Designing a minibinder against NHP2-like protein 1

The target is NHP2-like protein 1: MTEPEVNPKAYPLADAQLTKTLLDLVQQSANYKQLRKGANEATKTLNRGIAEFIVMAADAEPLEIILHLPLLCEDKNVPYVFVRSKQALGRACGVSRPVIACSVTIKEGSQLKPQIQSVQQAIERLLV

The starting binder, our first template, is: GEEDVRELRRLLEEYARKGDEESRQAFIDFFLRVMPLLEDPYIREEFADIMLEFIAAMREQKRRRRRRSQ

Here is the predicted structure of the unmutated complex.
């Protein structure tokens, strides 16, 4: 199966390796109660200043329903990135339905901080 | 509709000229308020394209500030 075309507005897009890292971290974030699922929940975390980074799905239909998230992330200096599949993101979030956006949130004393910081740096290199 | 696209483009141009917080917030507020109300897919796509130009302008402003600080 060849990789499907991705909407060019889904920028930046994680490559396969970063995608695996992101989805593993999203799943761990859910387990540590550091995850908010959904575009509306992600928006709230950005407005409240508690988002560490935002993950979105490039196959959201229509993509325009989540494009306010990149704008807010740039305004708030929060890293953001797209993965290819809303189905995969949904599984990482621990739900049996697609998820088009989620937010990994700040938690004081989190054991995930080194992994979160590493991912933030990787995303920032994509966003030059 | 088309009037909304013209206004968003004007706000982009204002931000490109001034680069200040007021012009930045004006663009963001207008986009967030109007985008959910647009029904025409062509207009929505054009709105998204202008927003991406605005993001590029914001990134350029951030690069300029880093150069001055270093």
């Amino acid at each position: 199966m060849t990789e499907p075309e991705v909407n060019p507005k889904a920028y930046p897009l994680a490559d396969a390796q970063l995608t695996k890292t992101l989805l593993d971290l999203v799943q761990q974030s859910a387990n540590y109660k550091q995850l908010r699922k959904g575009a509306n929940e992600a928006t709230k975390t950005l407005n409240r200043g508690i988002a560490e980074f935002i993950v979105m799905a490039a196959d959201a239909e229509p993509l325009e329903i989540i494009l306010h998230l990149p704008l807010l992330c740039e305004d708030k200096n929060v890293p953001y990135v797209f993965v290819r599949s809303k189905q995969a993101l949904g599984r990482a979030c621990g739900v049996s339905r697609p998820v088009i956006a989620c937010s990994v949130t700040i938690k004081e004393g989190s054991q995930l901080k080194p992994q979160i910081q590493s991912v933030q740096q990787a995303i920032e290199r994509l966003l030059v | 509709g088309e009037e909304d696209v013209r206004e968003l483009r004007r706000l982009l141009e204002e931000y490109a000229r001034k680069g200040d917080e007021e012009s930045r917030q004006a663009f963001i507020d207008f986009f967030l308020r109007v985008m959910p109300l647009l029904e025409d897919p062509y207009i929505r796509e054009e709105f998204a394209d202008i927003m991406l130009e605005f993001i590029a302008a914001m990134r350029e402003q951030k690069r300029r500030r880093r150069r001055r600080s270093q």

All structures and effects on binding described here are computed predictions, not measurements.

We begin in the binder's second helix, where Phe31 rests against the target's His68 and Leu71. If we introduce asparagine in place of Phe31, does binding go down?

Prediction: No, it holds about steady, and the template stays as it is. The small, polar asparagine only grazes those residues. Elsewhere, the binder's Ala48 and Met51 gain contact with the target's Glu64 and His68 respectively, while binder Ile55 leaves target Glu74. This repacking may make up for the missing ring.

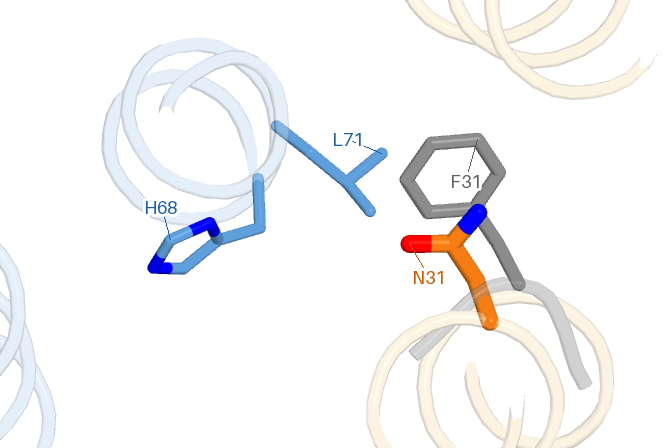
Asparagine in place of Phe31, with the old side chain gray, the new one orange, and the target's His68 and Leu71 blue. Here and below, any dashes link polar atoms that lie close in one sampled model; only those that persist from model to model count as bonds in the text.

In the binder's third helix, Arg59 lies against the target's Glu74 and Leu127 and forms a salt bridge with the glutamate. Should we prioritize alanine in place of Arg59 when choosing which binders to make?

Prediction: No, binding is expected to fall sharply. The binder can no longer be placed on the target with confidence. Alanine has neither arginine's reach nor its positive charge, and either loss could be responsible.

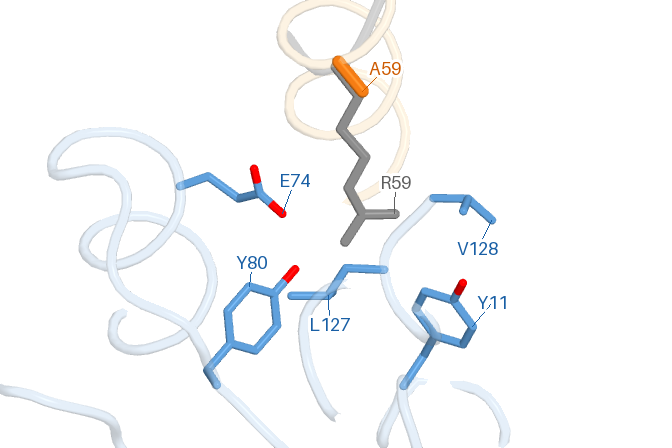
Alanine in place of Arg59, laid onto the template's pose near the target's Glu74 and Leu127.

Methionine offers a long, uncharged side chain at the same spot beside the target's Glu74 and Leu127. Does methionine in place of Arg59 impair binding?

Prediction: Yes, modelled binding is severely impaired. Again no reliable arrangement of the complex emerges. Methionine resembles the greasy stem of arginine, so the result suggests that the stem alone is not enough.

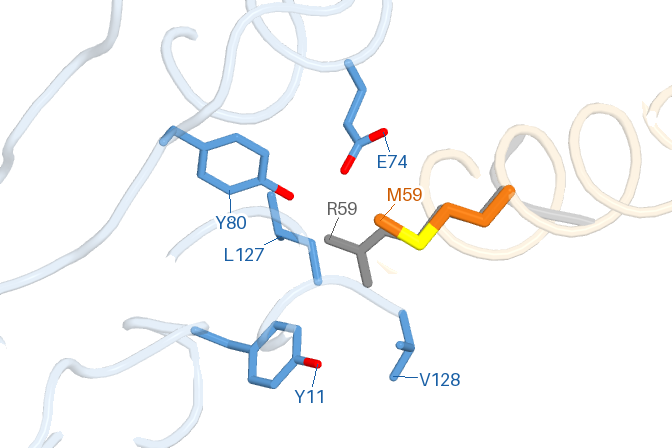
Methionine in place of Arg59, superimposed on the template's pose beside the target's Glu74 and Leu127.

Now consider serine in place of Arg59, which trades the charged partner of the target's Glu74 for a small side chain with a hydroxyl. Does this tend to improve or spoil binding?

Prediction: It tends to spoil it badly. The binder's placement is too uncertain for us to read contacts. Serine can donate a hydrogen bond, but a short, neutral donor is probably a poor substitute for a salt bridge.

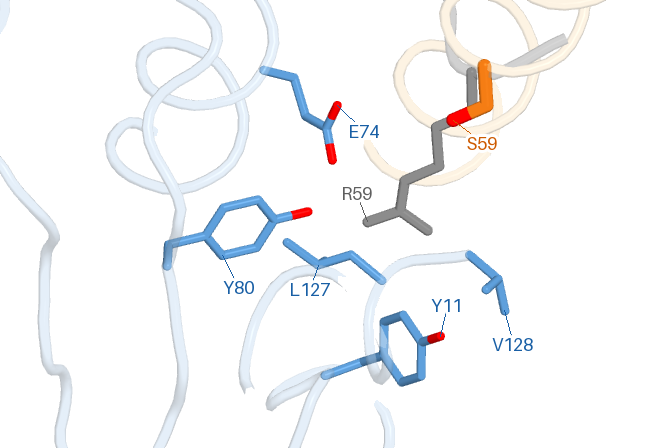
Serine in place of Arg59, overlaid on the template's pose with the target's Glu74 and Leu127.

Glutamine is also polar, and it reaches farther. If we put glutamine in place of Arg59, giving up the salt bridge to the target's Glu74, does binding go down?

Prediction: Yes, it drops steeply, and the template keeps its arginine. Gln59 does form a hydrogen bond to the target's Glu74, but the packing against Glu74 and Leu127 is gone. Together, the replacements suggest that this position needs length and positive charge in the same side chain.

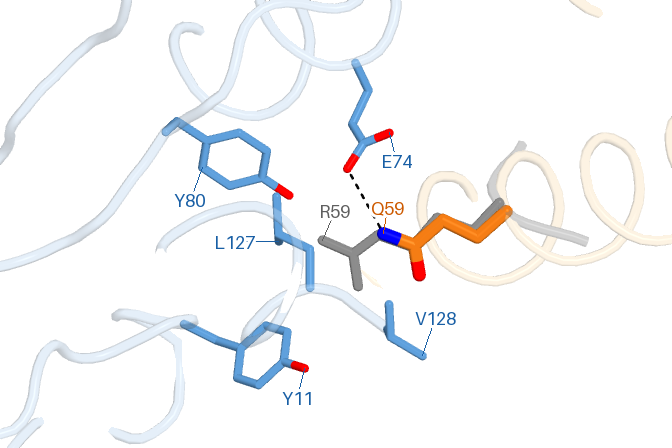
Glutamine in place of Arg59, with the target's Tyr11, Glu74, Tyr80, Leu127 and Val128.

One helical turn along, the binder's Arg63 makes a hydrogen bond to the backbone of Val128, the target's last residue. Is tryptophan in place of Arg63 worth prioritizing?

Prediction: No, computed binding falls. Tryptophan finds no lasting contact with the target. A flexible arginine can probably reach the end of the target's chain in a way that a bulky, rigid ring cannot.

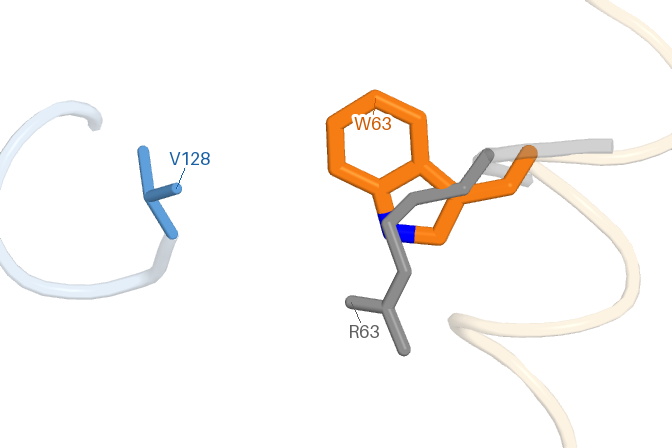
Tryptophan in place of Arg63, with the target's Val128.

Ile55, also in the binder's third helix, nestles against Pro70, Leu71 and Glu74 on a helical stretch of the target. Does aspartate in place of Ile55 impair binding?

Prediction: Yes, it is greatly impaired. No dependable bound structure is found. The likely trouble is that aspartate brings a charge onto a nonpolar patch, where shedding water is costly, and sets it beside the target's negatively charged Glu74.

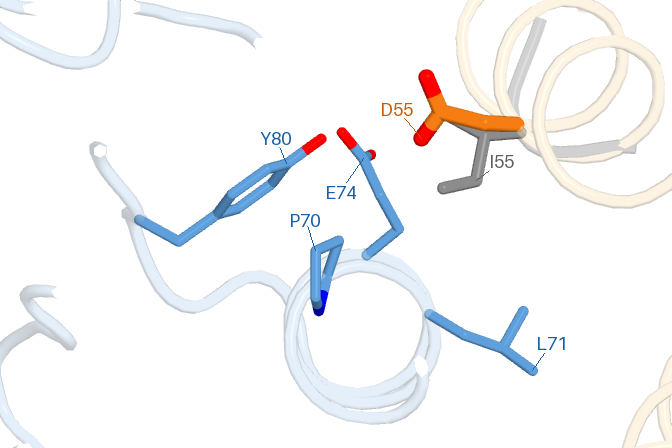
Aspartate in place of Ile55, laid onto the template's pose near the target's Pro70, Leu71, Glu74 and Tyr80.

Earlier in that binder helix, Arg44 only brushes the target's Glu64. Would serine in place of Arg44 tend to improve or spoil binding?

Prediction: It tends to spoil it. Serine makes no stable contact, and other binder residues shift. Ile28 loses the target's Leu71 while Met58 gains it, Met35 loses the target's Glu64, and Ala48 moves from the target's Lys9 to Glu64. Arginine may help position the binder through attraction to that glutamate, since opposite charges can act without close packing.

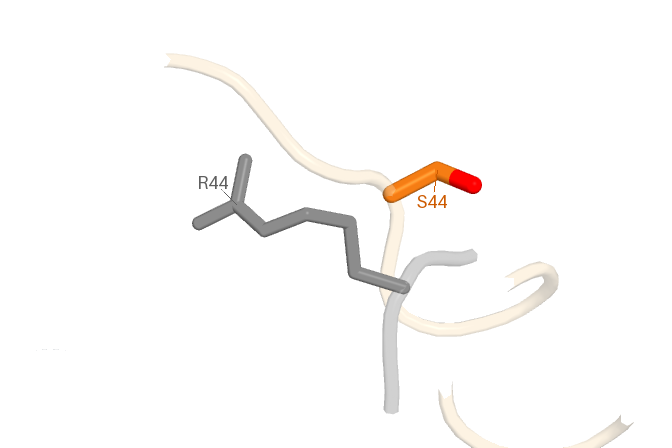
Serine in place of Arg44, with no target residue close enough to be drawn.

Val34, in the binder's second helix, has no consistent contact with the target. If we introduce glutamine in place of Val34, does binding go down?

Prediction: No, it stays about level, and the template is unchanged. Glutamine does not engage the target either, which probably explains why swapping a nonpolar side chain for a polar one matters so little here.

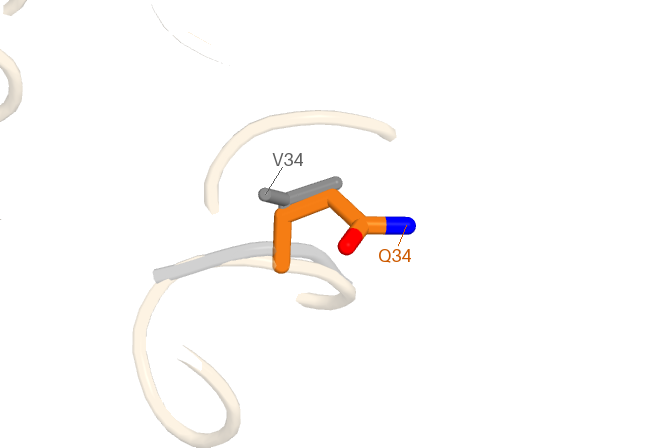
Glutamine in place of Val34, with no target residue near enough to show.

Return to the binder's Phe31, whose ring lies on the target's His68 and Leu71. Should we prioritize tyrosine in place of Phe31?

Prediction: Yes, binding is expected to rise, and this mutation joins the template. Tyr31 lies against the same target residues, and no new hydrogen bond to the target appears, so the contacts do not explain the gain. Perhaps a ring with a polar tip suits a surface shared by histidine and leucine. Recall that asparagine was tolerated, so a ring is evidently not essential.

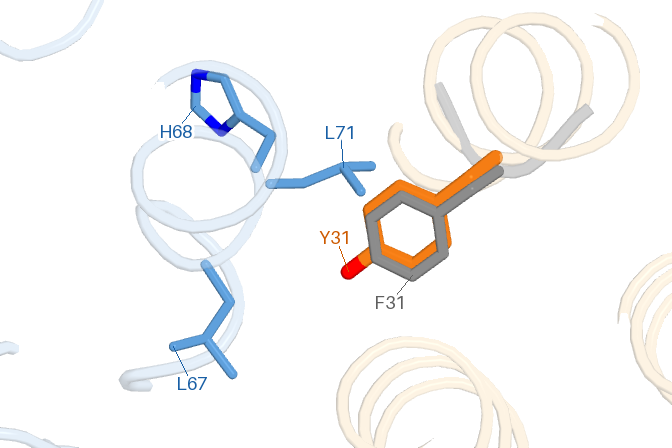
Tyrosine in place of Phe31, with the target's Leu67, His68 and Leu71.

In the template, which now carries Tyr31, Glu45 of the third helix forms a salt bridge with Lys9 in a target loop. Does arginine in place of Glu45 impair binding?

Prediction: No, modelled binding is left essentially intact, and the template keeps Glu45. Arginine loses the bridge and merely skims the target's Lys9 and Glu64. The bridge may be worth little, or the reversed charge may trade attraction to the lysine for attraction to the glutamate.

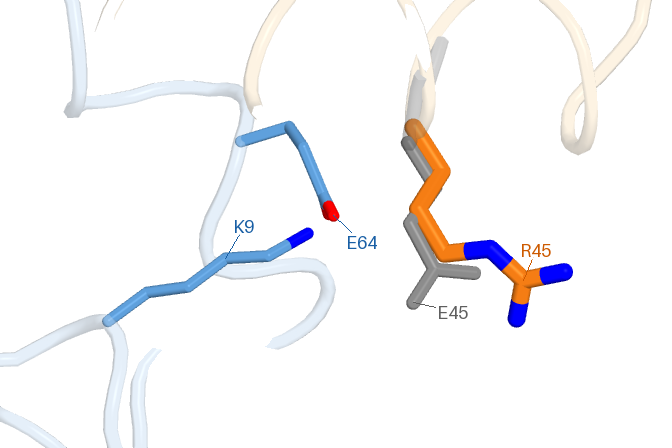
Arginine in place of Glu45, with the target's Lys9 and Glu64.

Met58, in the binder's third helix, makes only glancing contact with the target's Leu71, Glu74 and Asp75. Can you tell whether valine in place of Met58 tends to improve or spoil binding?

Prediction: It tends to spoil it. Valine keeps no steady hold on the target. It is probably too short to cover the surface that methionine reaches, and its branching near the backbone is also less favorable in a helix.

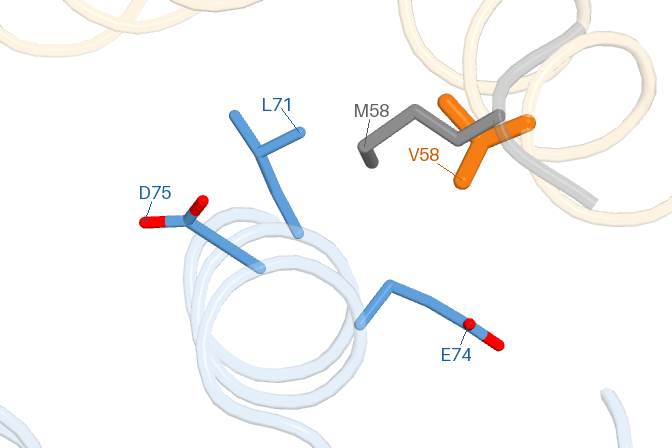
Valine in place of Met58, with the target's Leu71, Glu74 and Asp75.

Asp49, in the same binder helix, also forms a salt bridge with the target's Lys9. If we introduce tyrosine in place of Asp49, does binding go down?

Prediction: No, it holds roughly steady, and the mutation is not carried forward. Tyrosine leans against the target's Lys9 instead of pairing with its charge. Lysine has a long hydrocarbon stem, and contact with it may offset the lost bridge.

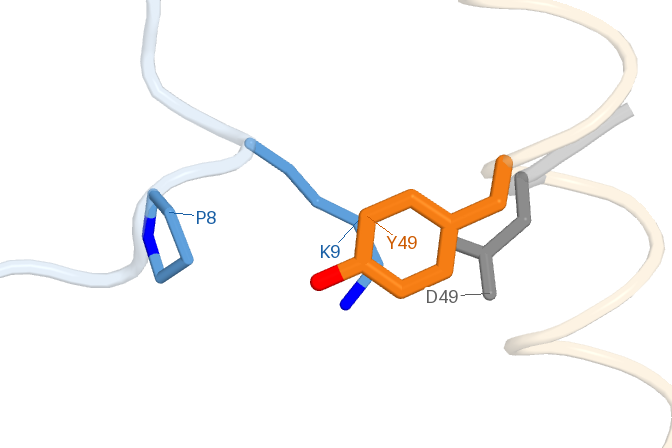
Tyrosine in place of Asp49, with the target's Pro8 and Lys9.

In the binder's second helix, Met35 sits against the target's Glu64. Should tyrosine in place of Met35 be a priority among the binders we make?

Prediction: No, computed binding falls a long way. Yet Tyr35 touches the target's Glu64 and Leu67 and makes a hydrogen bond to the Glu64 backbone, and binder Phe27 gains contact with target Leu71. The losses lie elsewhere: binder Met51 leaves target Leu67, and binder Lys62 loses its hydrogen bond to the backbone of target Glu74. The rigid ring may win its own contacts at the expense of the overall fit.

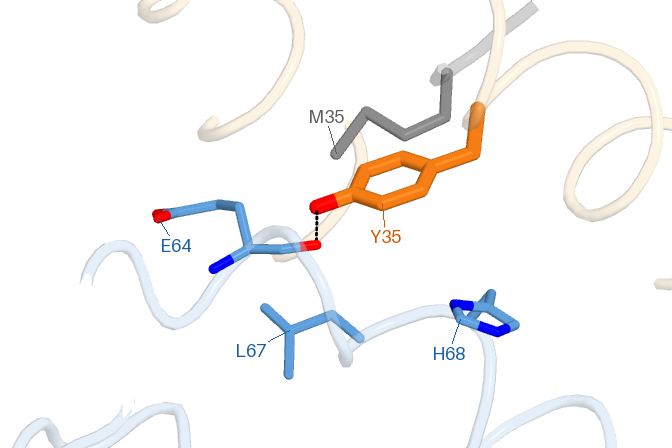
Tyrosine in place of Met35, with the target's Glu64, Leu67 and His68.

Look again at the binder's Asp49 and its salt bridge to the target's Lys9. Does leucine in place of Asp49 impair binding?

Prediction: No, binding is expected to stay much the same, and the template retains aspartate. Like tyrosine, leucine settles against the lysine. This position seems about equally well served by charge pairing and by nonpolar contact.

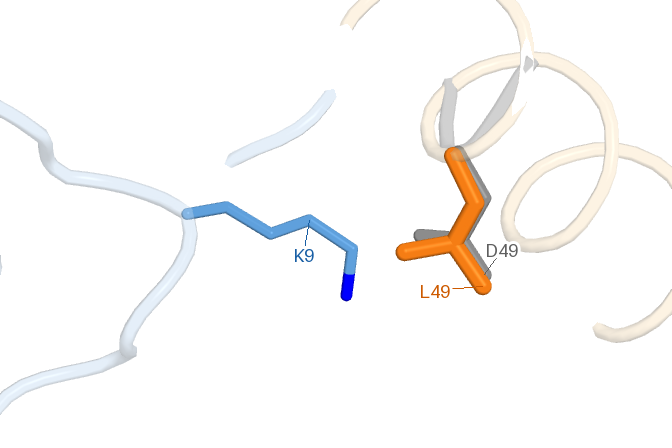
Leucine in place of Asp49, with the target's Lys9.

Met51, in the binder's third helix, presses on the target's Leu67 and Leu71. Does valine in place of Met51 tend to improve or spoil binding?

Prediction: It tends to improve it, and Val51 joins Tyr31 in the template. Valine still meets both leucines. The binder's Arg59 gains contact with the target's Tyr11 while giving up its packing and backbone hydrogen bond with target Leu127, and binder Glu45 comes near the like charge of target Glu64. A compact, less flexible side chain may seat the helix better, although these mixed changes do not establish the cause.

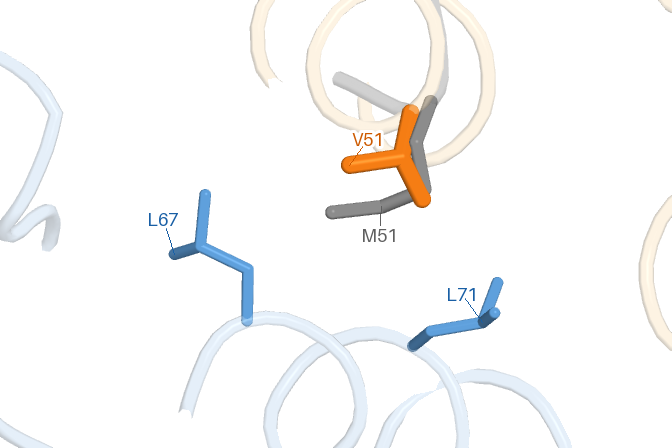
Valine in place of Met51, with the target's Leu67 and Leu71.

In this template, the binder's Ile55 still lies against the target's Pro70, Leu71 and Glu74. If we introduce glycine in place of Ile55, does binding go down?

Prediction: Yes, it drops, and isoleucine stays. Glycine hardly reaches the target's Glu74. The binder's Met58 and Arg59 lose contact with the target's Asp75 and Tyr11 respectively, and binder Glu45 moves away from target Glu64. As with aspartate, the loss of nonpolar bulk is a likely cause, and glycine may also loosen the helix.

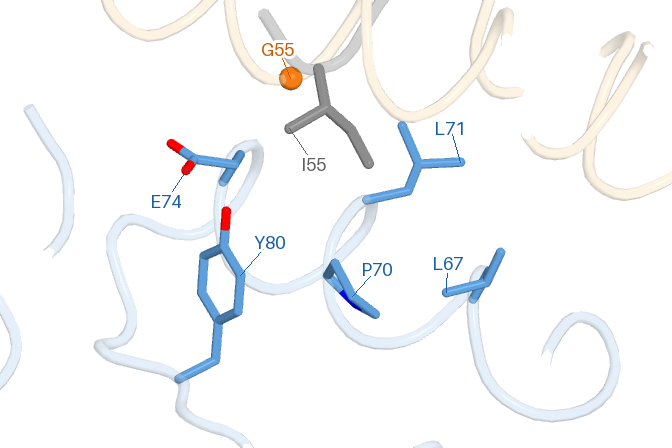
Glycine in place of Ile55, with the target's Leu67, Pro70, Leu71, Glu74 and Tyr80.

The best design carries tyrosine in place of Phe31 and valine in place of Met51. Its interface is modelled with confidence, and it is predicted to bind far better than the starting binder.

Its sequence is: GEEDVRELRRLLEEYARKGDEESRQAFIDFYLRVMPLLEDPYIREEFADIVLEFIAAMREQKRRRRRRSQ

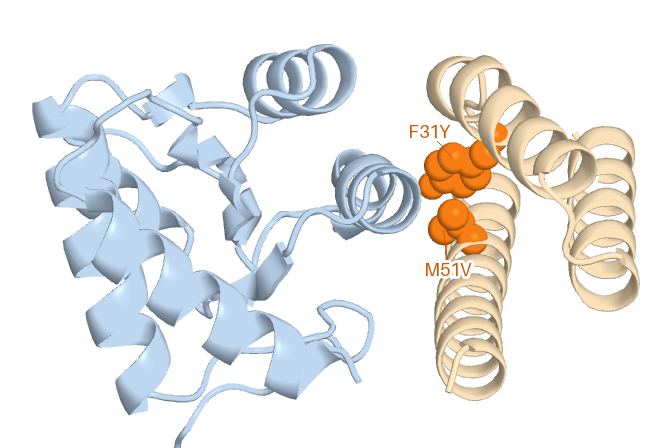
The final complex, with the target pale blue, the binder pale orange, and the binder's Tyr31 and Val51 as orange spheres.

What, then, does this target want from a binder? The predictions favor well-fitted nonpolar side chains over its helical patch of Leu67, His68, Pro70 and Leu71. On the binder, that means tyrosine at 31, compact valine at 51 and isoleucine at 55, flanked by flexible methionines at 35 and 58. They also favor a long, positive side chain, the binder's Arg59, paired with the target's Glu74. Arginine is preferred at binder positions 44 and 63 too, although neither holds a steady contact in the final complex.

The binder's Ile28 and Phe54 also cover the target's Leu71, and binder Arg24 and Lys62 form salt bridges with target Asp75 and Glu74 respectively, but no trial tests their worth. There appears to be room for variation at binder positions 45 and 49, facing the target's Lys9, and at 34, away from the interface.

The predictions argue against an uncharged residue at binder position 59, aspartate or glycine at 55, a shortened side chain at 44 or 58, and a bulky ring at 35 or 63. They favor side chains that preserve the fit of the whole interface, even over ones that make more contacts of their own.